Scientist: The target is the Rap1a immunity protein domain-containing protein from Pseudomonas: MLPKIRWAILTVMTMASAQPAFAYTGNDLVDWSRGFDAMQSGGVATWKDGMFVGYVAGVAETVNGVIYCPKREPTHLQNAAIVAKQLKANPEVWAEDASVIVVTALRSVAPCPKP

The starting nanobody, numbered sequentially along its chain: QVQLQESGGGLVQAGGSLRLSCAASGTDDIFLYMGWYRQAPGKERELVAGITVFGSTNYADSVKSRFTISRDNAKNTVYLQMNSLKPEDTAVYYCAAKFSYFTGDAYWGQGTQVTVSS

A model of the two together, with the target as the first chain:
């Protein structure tokens, strides 16, 4: 039986260390997405809404057809809504890399089939 | 039955190199994260290196610049190139992988022994 251990990417916060200029995390996604529901309900879009939707769109386009295979082409707002739902449901992963959180959320609803 | 199988371990003199491989079988899905851990006798298992499906890497401070992790997404295989080996690198090295960050489940290999003699 394989052991079950939660992956912790060692976020070495080697905070003092010269980490590359970026690795956005789930906390950045949460910050950018705070107003997303209000925007979806007719509120005014903010700069942070643009960051959130744009980030998700970039990841979705990169993995489309390889890891994420929706049967119909979702809009960028629909992909963002999928990610926002999973962020809210999974606060324990907010310190993880934003890109893999996005892919985890998207693949959970539309994984690619294999030959 | 997802299975991970490590290979490439062995005995090597200090200053030498080894390349570990870990191949996944029993799944067509790509792992979103793969990594190497090690456990020396009497010590807790520790992260050595990890790599995401996008190629982003993370290393323990003790192995930075000496070890290089890489992966082949098409083969669901992860590699660890270990250079400039030291006796303190002696341990059983385990491969680990995850399909999802939202579930806590990770898959583990059975381990491969690396012994670095002085």
């Amino acid at each position: 039986m394989l052991p079950k251990i939660r992956w912790a990417i060692l976020t070495v916060m080697t905070m003092a260390s010269a980490q590359p200029a970026f690795a956005y995390t789930g906390n950045d996604l949460v910050d950018w997405s705070r107003g997303f529901d209000a925007m979806q309900s007719g509120g005014v879009a903010t700069w942070k809404d643009g960051m959130f939707v744009g980030y998700v769109a970039g990841v979705a386009e990169t993995v489309n057809g390889v890891i994420y295979c929706p049967k119909r082409e979702p809009t960028h707002l629909q992909n963002a809504a999928i990610v926002a739902k999973q962020l809210k449901a999974n606060p324990e992963v907010w310190a993880e890399d934003a890109s893999v959180i996005v892919v985890t959320a998207l693949r959970s609803v539309a994984p690619c089939p294999k030959p | 039955q997802v299975q991970l199988q490590e290979s490439g371990g062995g005995l090597v003199q200090a200053g030498g190199s080894l390349r570990l491989s870990c191949a996944a079988s029993g799944t067509d899905d790509i792992f979103l994260y793969m990594g190497w851990y090690r456990q020396a006798p009497g010590k807790e298992r520790e992260l050595v290196a990890g790599i995401t499906v996008f190629g982003s890497t993370n290393y323990a401070d003790s192995v930075k610049s000496r070890f290089t992790i890489s992966r082949d997404n098409a083969k669901n295989t992860v590699y660890l190139q270990m250079n400039s080996l030291k006796p303190e690198d002696t341990a059983v090295y385990y491969c680990a992988a995850k399909f999802s960050y939202f579930t806590g489940d990770a898959y583990w290999g059975q381990g491969t022994q690396v012994t670095v003699s002085s």

Colleague: Every structure and binding effect here is computed, not measured.

Scientist: Up, down or flat: predicted binding after D28W/A106E?

Colleague: Up. In CDR1, D28 has no stable contact, whereas W28 lies against target K114 and P115, and the pose shifts. E106 in CDR3, like the alanine, makes no lasting contact. A broad ring suits proline and lysine's carbon chain, so tryptophan is the likelier contributor, though it isn't tested alone. This mutant becomes the template.

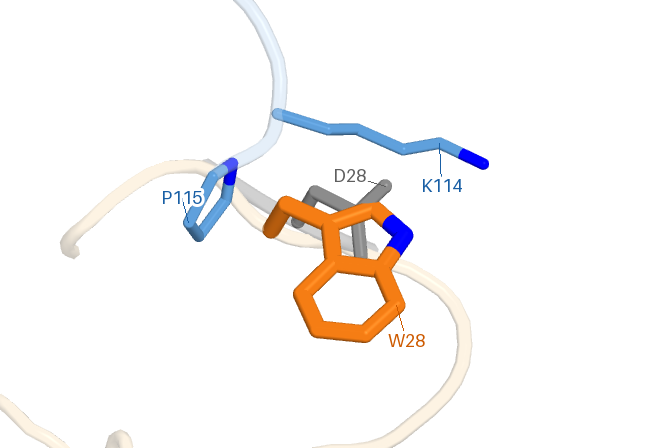
D28W beside target K114 and P115, with the old side chain gray, the new one orange and target residues blue. Throughout, dashed lines are the polar contacts of just the one model drawn; the discussion ignores those that don't recur across predictions.

Scientist: Would you expect L32Y/T52V/Y101R to loosen the hold on the target?

Colleague: Yes, greatly, and no reliable pose emerges. In the template, L32 rests on target V103, T104 and R107, T52 in CDR2 on target V100, and Y101 on target E96 and V100. Extra bulk or charge may suit this largely nonpolar surface poorly. The template stays.

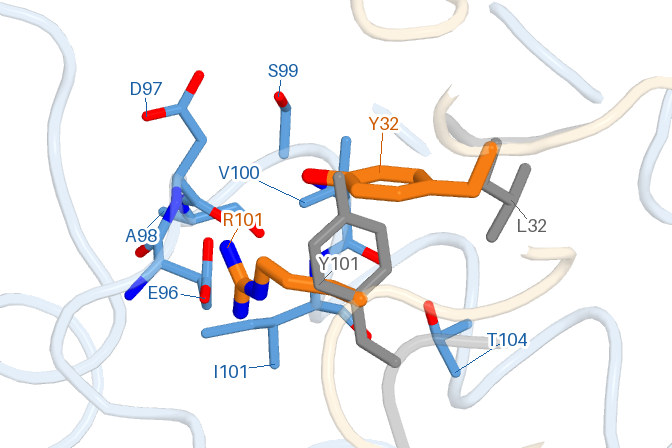
L32Y and Y101R laid onto the earlier pose, near target E96, V100 and T104.

Scientist: How does T52Y/Y101L affect the computed favourability of binding?

Colleague: It goes down. Y52 still touches target V100 and adds a hydrogen bond to E96, while L101 keeps the tyrosine's partners and adds target I101. These contacts don't explain the decline, and neither replacement is kept.

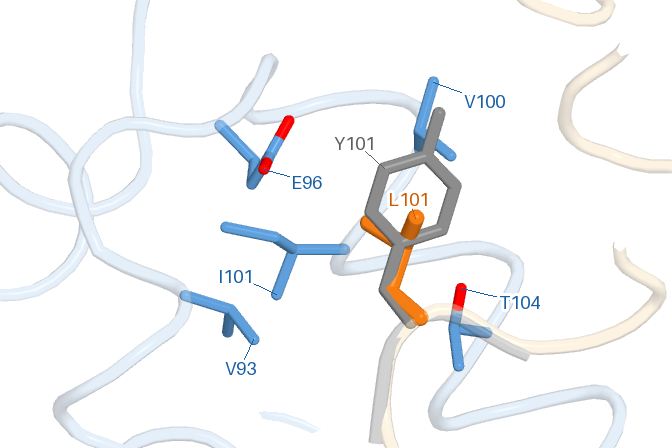
Y101L among target E96, V100 and I101.

Scientist: True or false: with L32V/Y101F, predicted binding falls below the template's.

Colleague: True. The shorter V32 gives up target V103, T104 and R107 and meets only V100. F101 adds target V93, but binder S56 loses its hydrogen bond to target D97. Leucine's reach may be what is missed, so L32 stays, as does Y101.

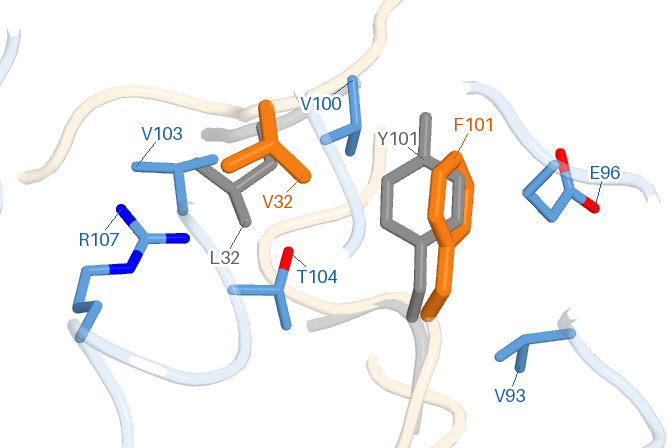
L32V and Y101F with target V93, V100, V103 and R107.

Scientist: Up, down or flat in the prediction for I30A/T52K/F102W?

Colleague: Far down, with no dependable pose. The template's I30 bonds to target R107 through its backbone, and F102 nestles among target Q86, N90, V93, I101, T104 and A105. Tryptophan may crowd that pocket, or lysine may sit badly by target V100. All three are dropped.

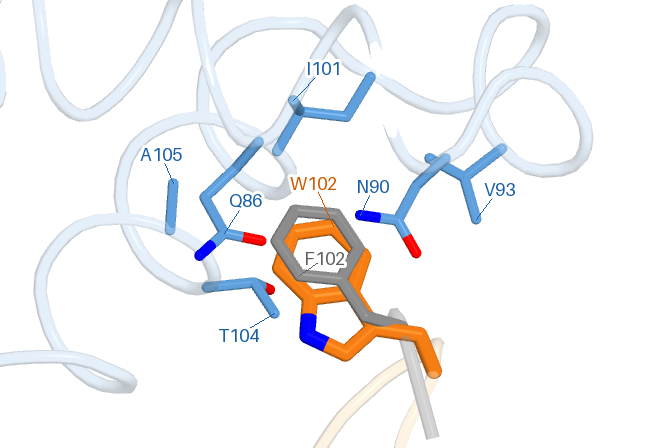
F102W among target Q86, N90, V93 and I101.

Scientist: Would you expect F54T/F99Y to weaken the grip?

Colleague: Yes, severely; the complex can't be modelled with confidence. F54 in CDR2 covers target V63, S99, V100 and V103, a greasy patch that a small, polar threonine probably leaves exposed. F99 in CDR3 bonds to target R107 by its backbone, so the added hydroxyl's effect is unclear. The template stands.

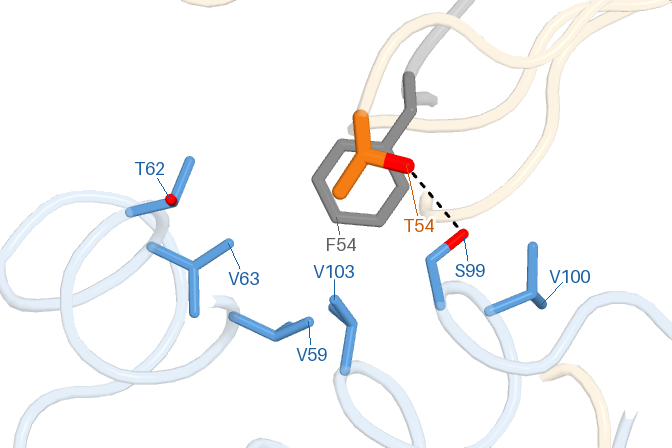
F54T facing target V63, S99, V100 and V103.

Scientist: What does D29E/Y101I do to the computed favourability of binding?

Colleague: It is about the same. Either acid at binder position 29 only grazes target R107. Binder I101 keeps target E96 and V100 and adds V93, I101 and T104. That suggests an aromatic ring is optional here, but without a gain the template is unchanged.

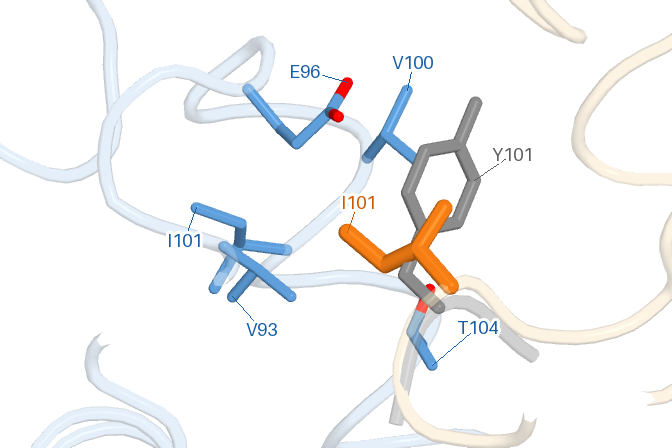
Y101I with target V93, E96, V100, I101 and T104.

Scientist: True or false: I30E/L32N is predicted to bind less well than the template.

Colleague: True, by a wide margin, and its placement is uncertain. Two hydrophobic CDR1 residues turn polar, including the leucine lying on target V103, T104 and R107. Burying polar groups means stripping away their water, a plausible cost here. Neither is retained.

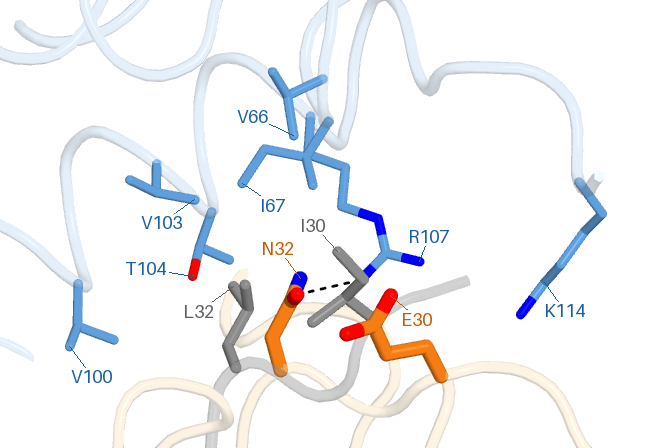
I30E and L32N near target I67, V103 and R107.

Scientist: Up, down or flat: modelled binding after F54W/F102I?

Colleague: Sharply down, without a trustworthy pose. The template has one phenylalanine on the target's V63 and V103 patch and the other in the pocket by V93. One site gets a larger ring and the other loses its ring, so either could misfit. Both phenylalanines stay.

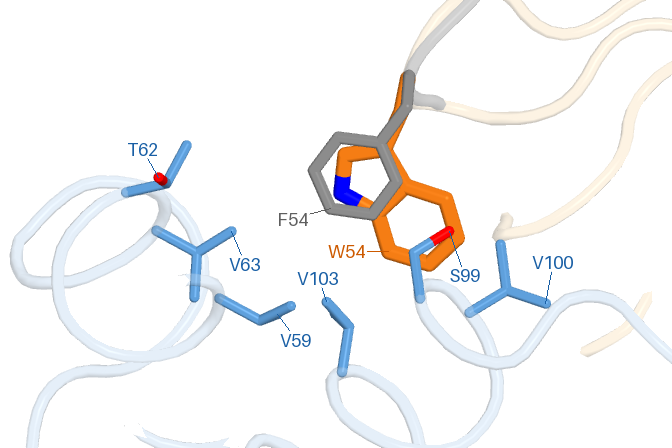
F54W laid onto the earlier pose, by target V63, V100 and V103.

Scientist: Would you expect W28D/S100N/Y101L to loosen the hold?

Colleague: Yes, it is predicted to loosen. D28 merely brushes target P115, where tryptophan covered both K114 and P115. N100 sits closer against target T104 than serine did, L101 adds target I101, and L32 gains target V100, but the bond from S56 to target D97 goes. Losing W28 may outweigh the additions, and the template is kept.

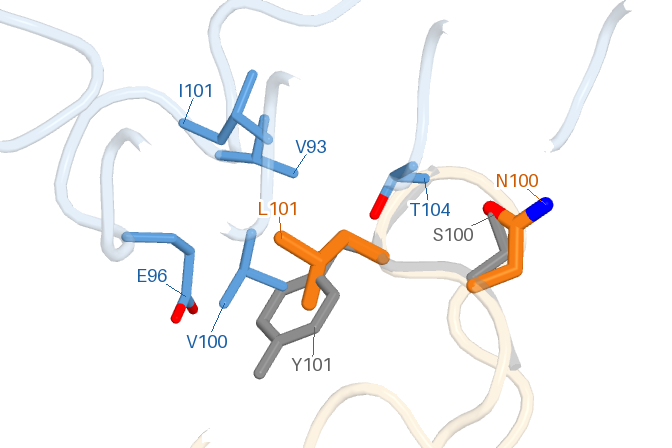
S100N and Y101L near target V100, I101 and T104.

Scientist: How is the computed favourability of binding affected by D29S/S56A?

Colleague: It drops steeply, and the binder sits differently. S29 now skims target E96 instead of R107 and C112. Alanine lacks the hydroxyl that bonded to target D97, and A56 lands on target S108. The rearrangement may matter more than any single contact. The mutant is set aside.

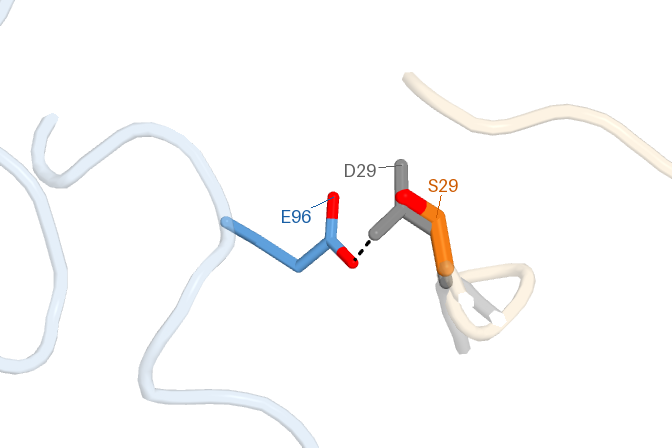
D29S near target E96, with the old binder laid onto the new pose.

Scientist: True or false: with T52N/F99L, predicted binding is poorer than the template's.

Colleague: False; it improves. N52 touches target V100 as threonine did, and L99 preserves the backbone bond to target R107, which needs no aromatic ring. The contacts don't account for the gain. S56 even loses its bond to target D97, so that bond appears dispensable. This is the new template.

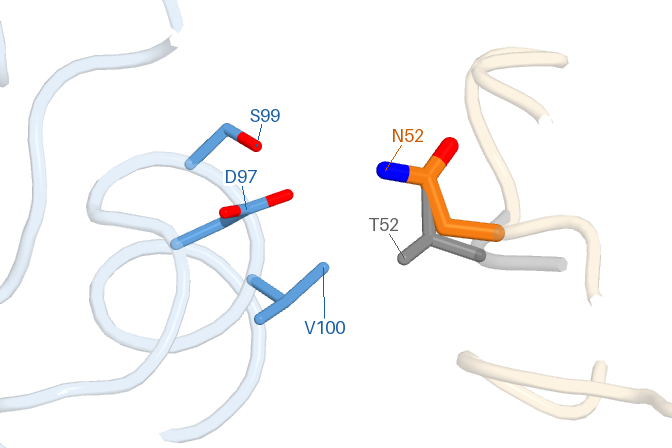
T52N beside target D97, S99 and V100.

Scientist: Up, down or flat in the prediction for W28D/F54L?

Colleague: Far down. D28 lets go of target K114 and P115. L54 keeps target S99 and V103 but trades V63 for V59 and T62. Binder V53 gains target I67 and V103, while F102 loses target I101. Two aromatic surfaces vanish together, and either could matter. The template stays.

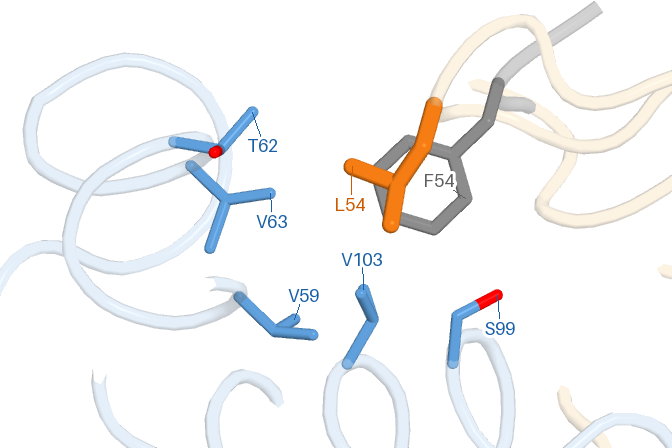
F54L with target V59, T62, V63, S99 and V103.

Scientist: Would you expect Y101F/F102W to slacken the hold?

Colleague: Yes, considerably, in the model. F101 keeps the tyrosine's partners, but W102 loses target Q86 and I101, suggesting the larger ring seats poorly. W28 spreading onto target C112 and P113 doesn't compensate, and neither replacement is adopted.

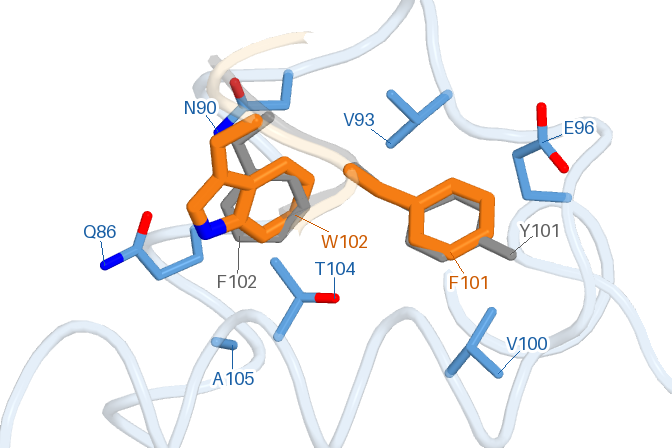
Y101F and F102W with target Q86, N90, V93 and V100.

Scientist: What happens to the computed favourability of binding with D29L/Y101L/G104P?

Colleague: It goes up. L29 lies against target R107, which aspartate hardly reached, and L101 adds target I101. P104, like the glycine, has no stable contact but may stiffen CDR3. The pose shifts: W28 bonds to the backbone of target C112, I30 meets target I67, and L32 meets target V100. Y101L also appeared in weaker mutants, so the credit belongs to the combination, which becomes the template.

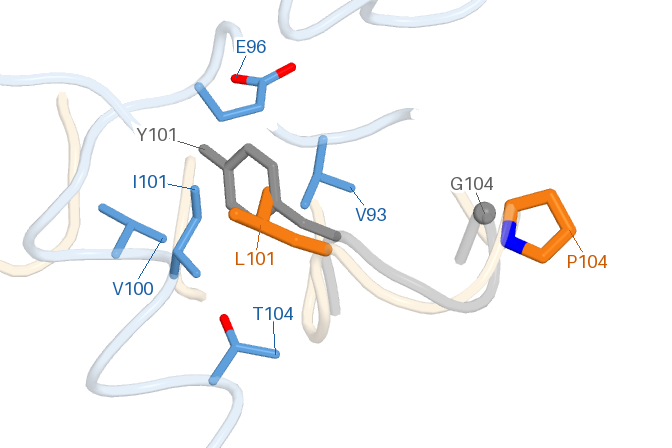
Y101L and G104P with target E96, V100 and I101, the old binder laid onto the new pose.

Scientist: True or false: L99Y/F102I/E106A lowers predicted binding.

Colleague: True, drastically, leaving no convincing pose. In the template, L99 bonds to target R107 by its backbone, E106 has no steady partner, and F102 fills the pocket by target Q86, N90 and V93. Isoleucine may underfill it, though tyrosine at 99 also featured in an earlier collapse. Nothing is carried forward.

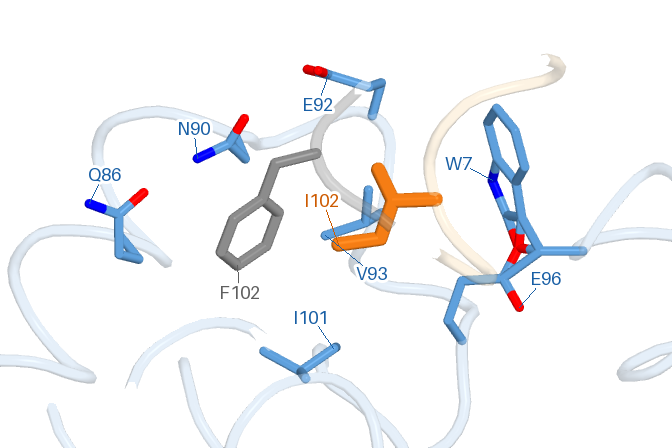
F102I laid onto the earlier pose, near target Q86, N90 and V93.

Scientist: Up, down or flat: predicted binding after Y33L/D105E?

Colleague: Up. Y33 in CDR1 touches target V100 and hydrogen-bonds to both the side chain and backbone of D97; L33 keeps only V100. Neither acid at binder position 105 makes a lasting contact. The lost bonds leave the gain unexplained, but both replacements are kept.

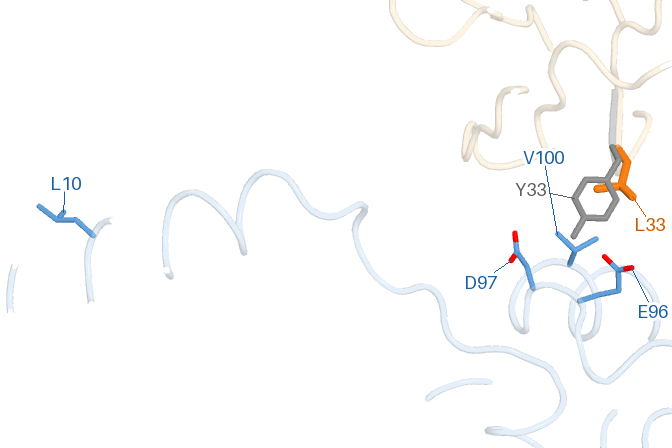
Y33L beside target E96, D97 and V100.

Scientist: Which design is best overall?

Colleague: That last mutant, which has a confidently modelled interface and is predicted to bind far better than the start: QVQLQESGGGLVQAGGSLRLSCAASGTWLIFLLMGWYRQAPGKERELVAGINVFGSTNYADSVKSRFTISRDNAKNTVYLQMNSLKPEDTAVYYCAAKLSLFTPEEYWGQGTQVTVSS

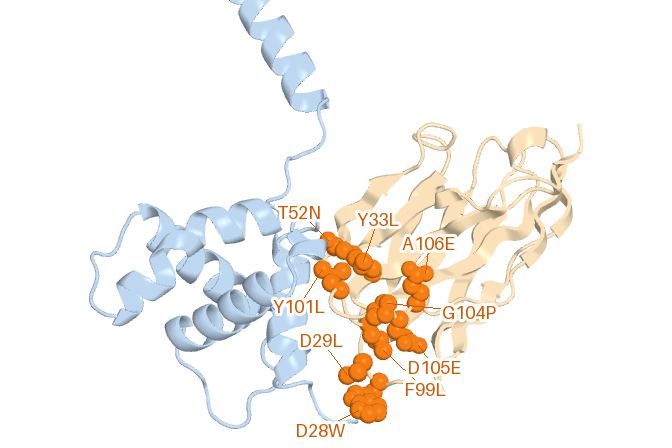
The final complex, with the target pale blue, the binder pale orange and side chains differing from the start as orange spheres.

Scientist: So what does this target want from a binder?

Colleague: The predictions favor hydrophobic cover of its helical face around V100, V103 and T104. Binder F54 covers target V63 and V103, and F102 fills the pocket by target V93, I101 and A105. Between them, leucines at binder positions 32, 33 and 101 gather on target V100, joined by N52, which ends up hydrogen-bonded to target D97. Target R107 takes backbone bonds from I30 and L99 and packing from L29 and L32, while W28 provides a broad ring for the target's tail, C112 to P115.

The predictions argue against swapping either phenylalanine for something larger or smaller, returning position 28 to aspartate, shortening L32, or making I30 and L32 polar. Every mutant combines replacements, so these preferences are inferences. Extra contacts or hydrogen bonds alone are an unreliable guide to predicted binding.